# Mutations in a minibinder against a Copia-like N-terminal domain

An arginine stands at one end of a leucine-rich helical face on the target, a retrotransposon Copia-like N-terminal domain-containing protein from the NPAAA clade. An 84-residue minibinder covers this face with two helices and the loop between them. All structures and binding outcomes described here are computed, not measured.

Target sequence: MAAPNNNSNLKELMEFNTNSHLPIKLSGTNYSAWYKQCSALLIASDLEGFVTGTKKCPPATIVTGETTSPNPDHSLWIRQDKLIYLALLGSYDSEARSVIATSDMSYDAWTSLARAFSN

Starting binder sequence: NSSSSAAEEMLKTFIDTVEILIDDDDLELSESTLRLFLNVLGQVLEDFDDSGGEVPDEVIKELKKYEDKLQRMLKKKIAEKKKQ

Predicted structure:
């Protein structure tokens, strides 16, 4: 069958809600368990590419002939990444949040946590 | 790095992130997603309180603006459910 066909003028993000669906919070002692559960949630939502960096942000603009216009896929990607970023923030304790304080992208936060806690 | 500086940066990042997500009237956010945003706001504010840092009044005003908007959006979602 074709893709979903409801009204279609509304923008929708894939839901990613760690408050409801991730029973543990990342702490200094449970990274491996948190990683496995959070990864499973990301995979189930088809969102793991945002944190691994394999799903690249589309260009901000499209050039058609001599015309440059905004690319709506770019703004949707940014919004999806921000939702994932906020959900990840909610899944950390305060120490983990401080590790990623300068990160504003899900990939950067994910890799910084791995660097800080995976040993 | 000062933990107060990290907490202040997190507040600013939270504001910017929420603005991007709710500034578009066409974006549908569920009740559970709105509750998540409010929960994260509470956690980030608690981090800041624990750090003992100072926050510019401008940042507090922006946080309040977006918290109020999120609460109104959540209230509307709850009201829509009760009519069904």
């Amino acid at each position: 069958m074709a893709a979903p066909n409801n009204n279609s003028n509304l923008k929708e993000l894939m839901e990613f809600n760690t408050n409801s669906h991730l029973p543990i919070k990342l702490s200094g002692t449970n990274y491996s368990a948190w990683y496995k559960q959070c990864s499973a949630l990301l995979i189930a939502s088809d969102l793991e590419g945002f944190v691994t960096g394999t799903k690249k942000c589309p260009p901000a603009t499209i050039v058609t002939g001599e015309t440059t216009s905004p690319n709506p896929d770019h703004s949707l990607w940014i919004r999806q990444d921000k939702l994932i970023y906020l959900a990840l923030l909610g899944s950390y304790d305060s120490e983990a949040r401080s590790v990623i304080a300068t990160s504003d992208m899900s990939y950067d936060a994910w890799t910084s946590l791995a660097r800080a806690f995976s040993n | 790095n000062s933990s107060s500086s990290a907490a202040e940066e997190m507040l600013k990042t939270f504001i910017d992130t929420v603005e991007i997500l709710i500034d578009d009237d066409d974006l549908e956010l569920s009740e559970s997603t709105l509750r998540l945003f409010l929960n994260v706001l509470g956690q980030v504010l608690e981090d800041f309180d624990d750090s003992g840092g100072e926050v510019p009044d401008e940042v507090i005003k922006e946080l309040k603006k977006y918290e109020d908007k999120l609460q109104r959006m959540l209230k509307k979602k709850i009201a829509e459910k009760k009519k069904q």

The arginine is target Arg79, and the face continues through Leu83, Leu86 and Leu89 toward Arg97. Mutations are always in the binder. Each design is compared with its parent, the best design up to that point.

1. I20D/S30Y sharply lowers predicted affinity. In the parent, binder Ile20 in helix 1 lies against target Lys82 and forms a backbone hydrogen bond with Arg79, while Ser30 in the binder loop hydrogen-bonds to target Glu15. Losing a nonpolar side chain and crowding a small polar site could both be costly, but the mutant has no reliable modelled pose to test either idea.

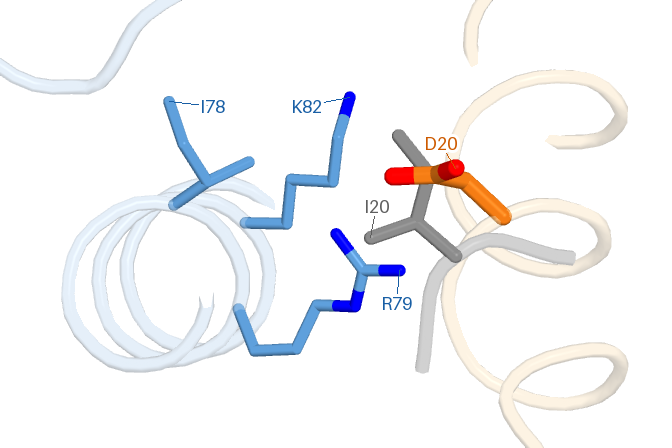
The I20D mutation beside target Ile78, Arg79 and Lys82, with the old side chain in gray, the new one in orange and target residues in blue. Each close-up shows one of several predicted models, with close polar atoms joined by dashes; the text follows the consensus of the predictions, so the two can differ.

2. With A6V/I20F/L21F/F37I, predicted affinity falls. The new helix 1 side chains reach further: Val6 meets target Ala101, Phe20 adds Ile78, and Phe21 trades Arg79 for Leu13 and Leu86. In helix 2, however, Ile37 leaves target Leu83 and only grazes Leu86, and binder Val40 also loses Leu86. The added bulk on one helix may unseat the other.

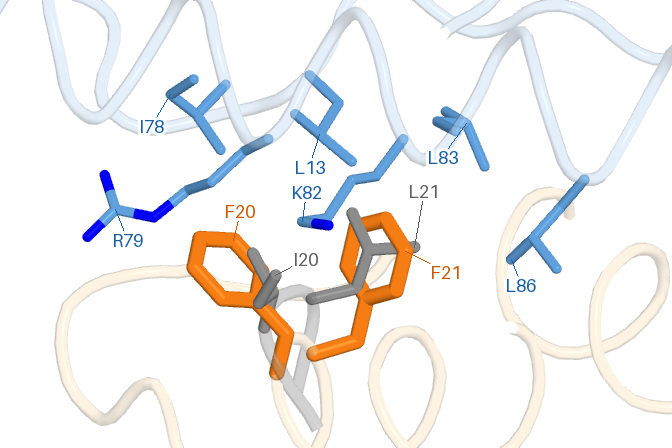
L21F and I20F with target Leu13, Ile78, Arg79, Lys82, Leu83 and Leu86.

3. L27A/L36P produces a large fall in predicted affinity. Binder Leu27 in the loop rests on target Lys11, Leu13 and Arg79, whereas alanine makes no lasting contact. In helix 2, Pro36 keeps target Asn17 but loses Ala87. Proline also lacks the amide hydrogen that a helix needs, so distortion may add to the lost packing.

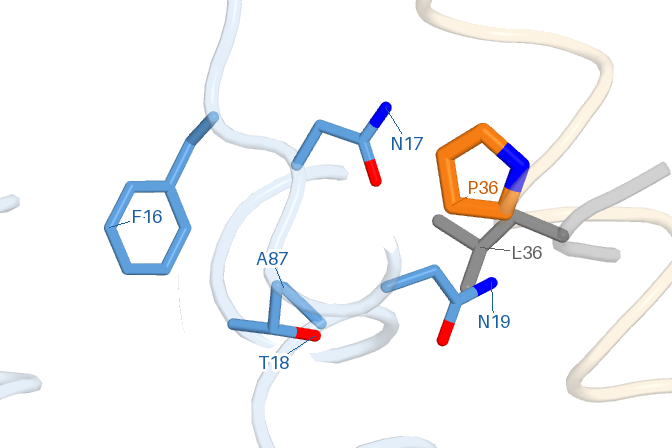
L36P near target Phe16, Asn17, Thr18, Asn19 and Ala87.

4. Predicted affinity drops with T17K/I20F/L36N/F37Y. Binder Lys17 gains a salt bridge to target Asp104 but brings its positive charge close to Lys82. Asn36 touches target Asn19 in place of Asn17 and Ala87, while Phe20 again reaches Ile78 and Tyr37 keeps the phenylalanine's partners. Charge repulsion and the loss of leucine at 36 are both plausible costs.

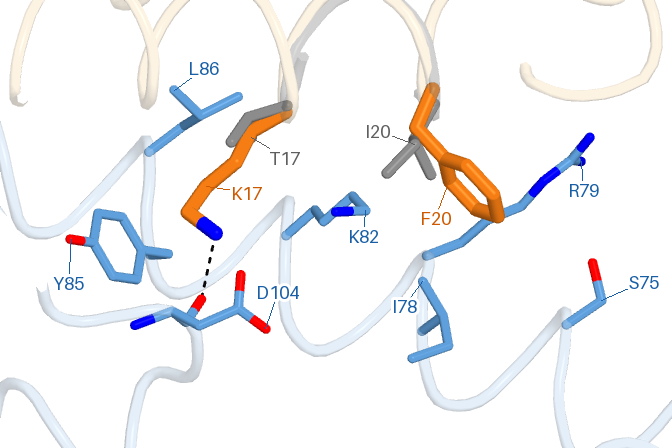
T17K and I20F with target Ile78, Arg79, Lys82, Tyr85, Leu86 and Asp104.

5. F14Y/K83A raises predicted affinity, and this design becomes the parent. Binder Tyr14 in helix 1 lies on target Leu86 just as phenylalanine does, with no new hydrogen bond to the target. Binder position 83, in helix 3, has no stable target contact as either lysine or alanine. The contacts do not explain the gain.

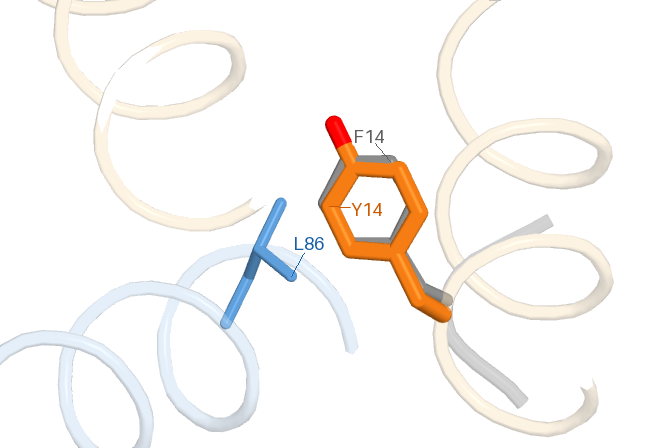
F14Y next to target Leu86.

6. A6S/M10L/Y14F/F37V leaves predicted affinity essentially unchanged, and the parent is kept. Ser6 loosens its contact with target Ser98, Leu10 keeps Leu89 and Ala101 while exchanging Ile100 for Arg97, and Phe14 stays on Leu86. Val37 holds target Leu86 but gives up Leu83, which binder Thr33 now touches. This nonpolar patch seems to tolerate some reshuffling, including loss of the ring at 37.

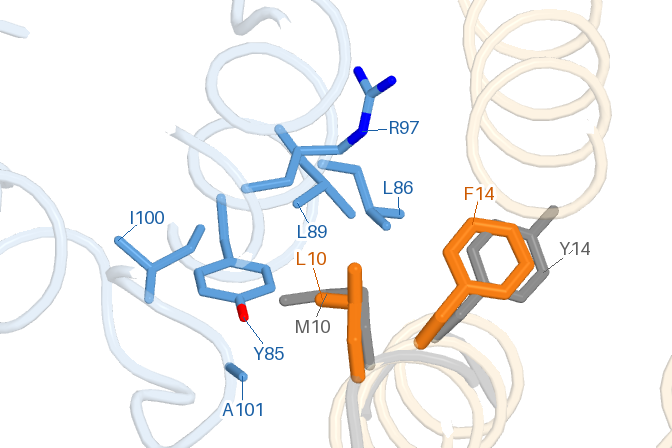
M10L and Y14F with target Tyr85, Leu86, Leu89, Arg97, Ile100 and Ala101.

7. Under L21M/D47N, predicted affinity falls. Binder Met21 keeps target Arg79 and Leu83 but moves from Lys82 to Leu13. In helix 2, neutral Asn47 offers target Arg97 a hydrogen bond where aspartate forms a salt bridge, and binder Gln43 loses its own bond to that arginine. Weaker pairing with Arg97 is a likely cost, though the methionine may contribute.

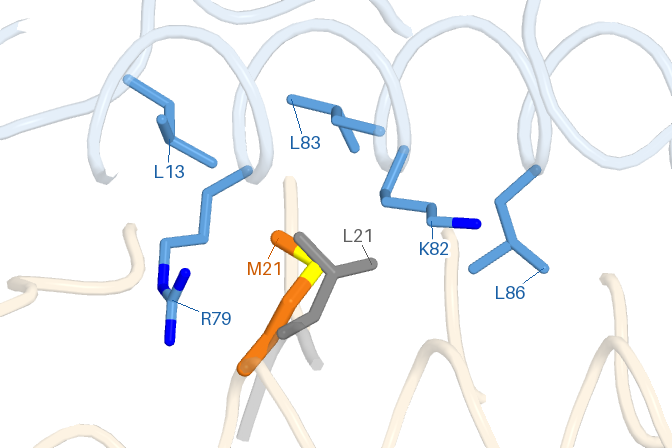
L21M among target Leu13, Arg79, Lys82, Leu83 and Leu86.

8. L27M/T33I lowers predicted affinity. Binder Met27 touches target Leu13 and Arg79, as leucine does in the parent. Ile33 in helix 2 gains contact with target Asn17 and Leu83 but has no hydroxyl to continue the threonine's hydrogen bond to Glu15. A nonpolar group beside that carboxylate may be unfavorable, as may the greater flexibility of methionine.

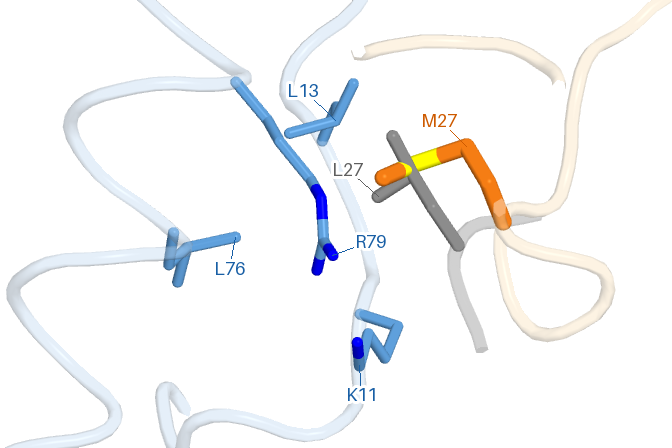
L27M with target Lys11, Leu13, Leu76 and Arg79.

9. Predicted affinity falls steeply with E9R/D47N. Binder Arg9, like the glutamate it replaces in helix 1, only brushes the target near Ala101. Asn47 loses the salt bridge and this time hardly reaches target Ser94 or Arg97. Both mutations make the binder more positive, which may suit this lysine- and arginine-bearing site poorly.

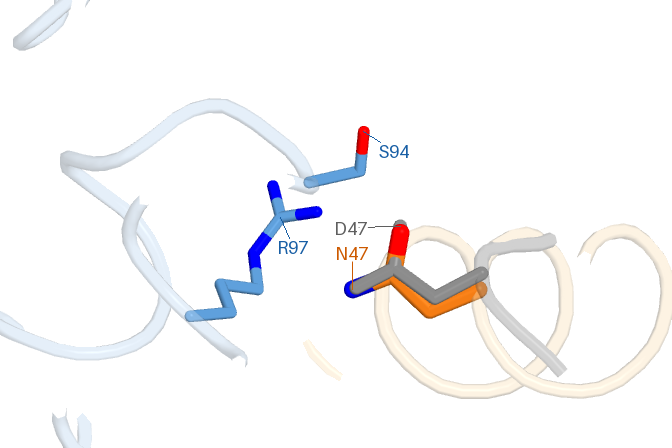
D47N facing target Ser94 and Arg97.

10. S4A/S32D brings a rise in predicted affinity, and both mutations pass into the parent. Binder position 4 stays clear of the target, and Asp32 keeps the serine's backbone hydrogen bond with target Asn17. No new contact accounts for the result. Alanine favors helices and aspartate suits a helix's first turn, so the benefit may lie in the binder's own fold.

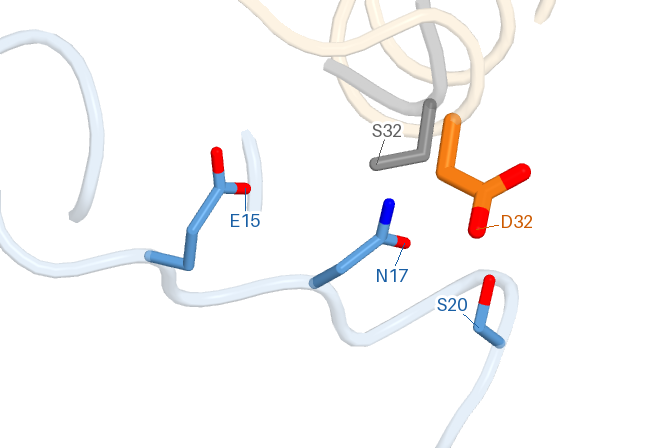
S32D near target Glu15, Asn17 and Ser20.

11. With M10A/T17S, predicted affinity declines. Binder Met10 spans target Leu89, Ile100 and Ala101, whereas alanine scarcely reaches even Ala101. Ser17 retains the threonine's contacts with target Lys82 and Leu86. The vacated nonpolar space at position 10 is therefore the more likely cause.

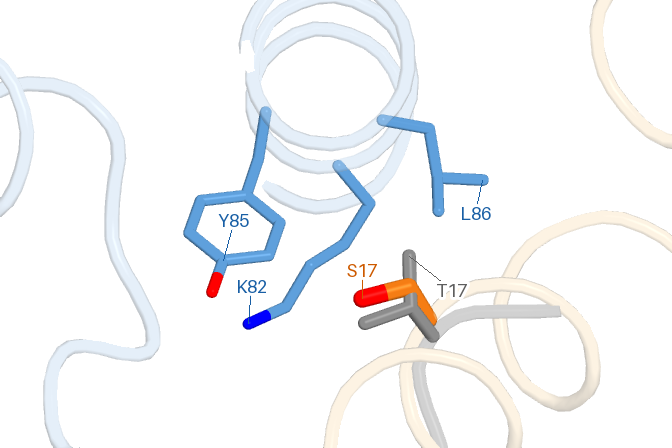
T17S against target Lys82, Tyr85 and Leu86.

12. E9Y/E28K/L36F/Q43N causes a large drop in predicted affinity. Tyr9 settles on target Ala101 and Thr102, and Phe36 adds Leu86, but polar contacts disappear elsewhere. The shorter Asn43 loses the glutamine's hydrogen bonds to target Lys25 and Arg97. In the binder loop, Lys28 and Asp26 both lose backbone pairing with target Lys11, and Asp26 also parts from Arg79. The extra packing apparently cannot offset these losses.

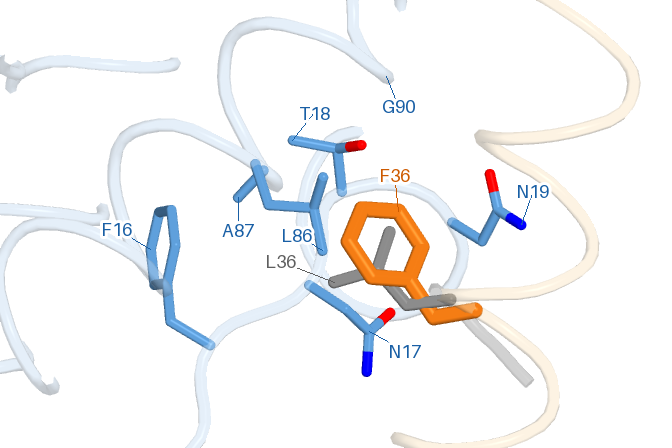
L36F with target Asn17, Asn19, Leu86, Ala87 and Gly90.

13. Predicted affinity is far lower with M10F/E28P. Binder Phe10 keeps target Leu89 and Ala101 but not Ile100. Pro28 loses the glutamate's backbone hydrogen bond with target Lys11 and its packing on Leu10 and Glu12, and binder Asp26 loses its salt bridges to Lys11 and Arg79. Proline probably reshapes the loop, although a poor fit of the ring at 10 cannot be excluded.

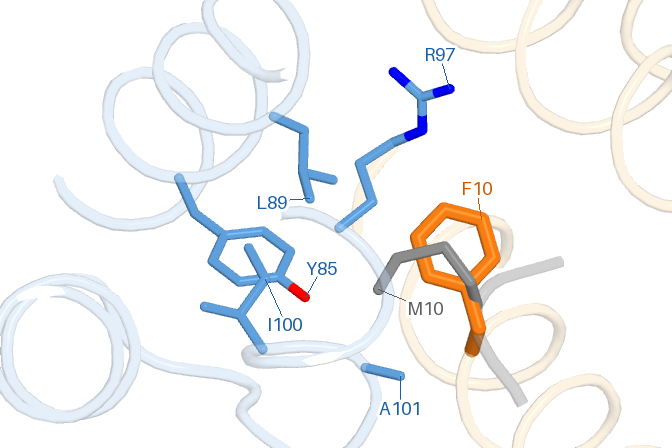
M10F with target Tyr85, Leu89, Arg97, Ile100 and Ala101.

14. L27I/L36A/F37I/V40A lowers predicted affinity by a wide margin. Ile27 exchanges target Lys11 for Leu76, and the neighboring binder Asp26 loses its salt bridges. Along helix 2, Ala36 no longer reaches target Ala87, Ile37 loses Leu83, and Ala40 leaves Leu89 and barely meets Leu86. Shrinking these side chains together probably leaves the target's nonpolar face poorly covered.

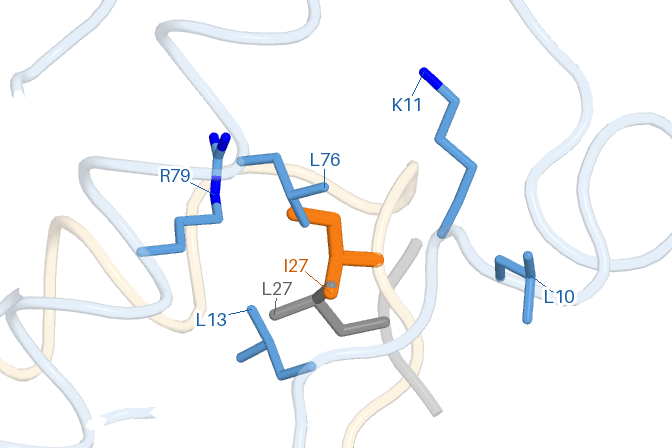
L27I with target Leu10, Lys11, Leu13, Leu76 and Arg79.

15. A steep fall in predicted affinity follows L27R/Q43R. Binder Arg27 loses the leucine's packing on target Leu13 and Arg79, and Asp26 again loses its salt bridges. Arg43 places a positive charge beside target Lys25 and Arg97, where glutamine forms hydrogen bonds. Both arginines enter already positive surroundings, so repulsion is a likely factor.

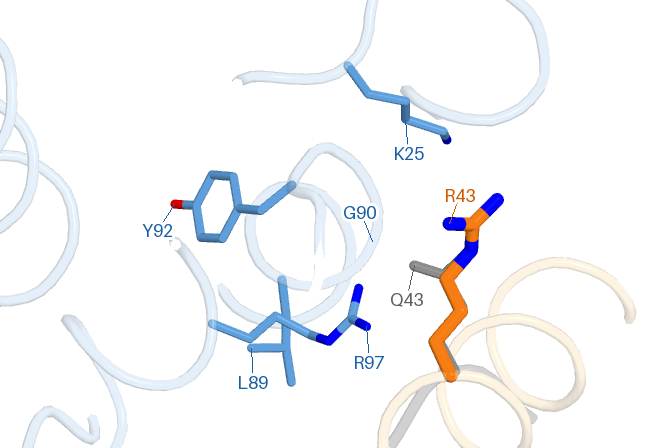
Q43R with target Lys25, Leu89, Gly90, Tyr92 and Arg97.

16. With E9Q/M10V/T17S/N39D, predicted affinity rises, and the mutations are retained. Gln9 sits more closely on target Ala101, Val10 keeps Leu89 and Ala101 without Ile100, and Ser17 preserves the contacts with Lys82 and Leu86. In helix 2, Asp39 turns a glancing contact with target Asn19 into a hydrogen bond. Binder Val18 and Ile20 gain packing, while Asp26 and Leu27 release target Lys11. The new hydrogen bond and closer packing may explain the gain, but no single mutation can be credited.

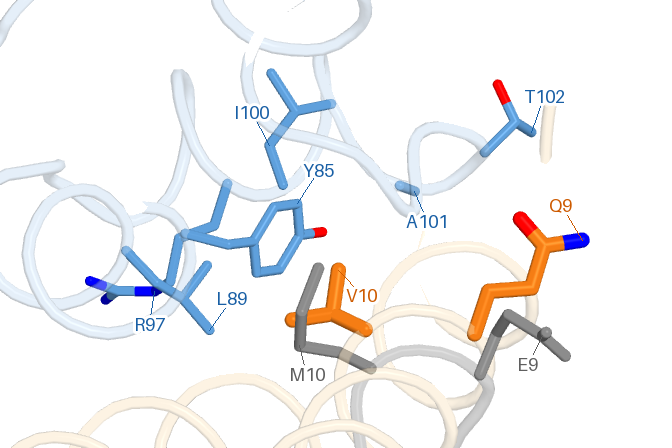
M10V and E9Q with target Tyr85, Leu89, Arg97, Ile100, Ala101 and Thr102.

Design 16 is the best overall. It carries S4A/E9Q/M10V/F14Y/T17S/S32D/N39D/K83A, its interface is modelled with confidence, and its predicted affinity is far above that of the starting binder.

Final binder sequence: NSSASAAEQVLKTYIDSVEILIDDDDLELSEDTLRLFLDVLGQVLEDFDDSGGEVPDEVIKELKKYEDKLQRMLKKKIAEKKAQ

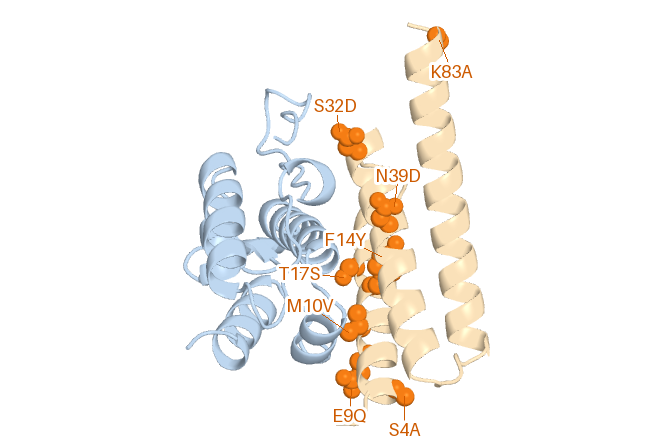
The final complex, with the target in pale blue, the binder in pale orange and the side chains that differ from the start as orange spheres.

The predictions favor a binder with a nonpolar center and acidic or neutral polar edges. Binder Tyr14, Val18 and Phe37 cover target Leu86, Ile20 and Leu21 lie along the stretch from Ile78 to Leu83, and Val10, Val40 and Val44 cover Leu89. Position 10 appears to suit valine, leucine or methionine, and position 17 a small neutral residue. Leucine is favored at binder positions 27 and 36, where every replacement accompanies a fall in predicted affinity, though always alongside other mutations.

At the edges, the modelled interface pairs binder Asp24 and Asp26 with target Arg79, and binder Asp47 with target Arg97. Binder Gln43 is long enough to bridge target Lys25 and Arg97, the hydroxyls of binder Ser30 and Thr33 suit target Glu15, and binder Asp39 bonds to target Asn19. The predictions disfavor positive charge near the target's lysines and arginines, proline at binder position 28 or 36, loss of the carboxylate at 47, and trimming central side chains to alanine. Larger aromatic side chains bring no predicted benefit in the combinations tried, even when they touch more of the target.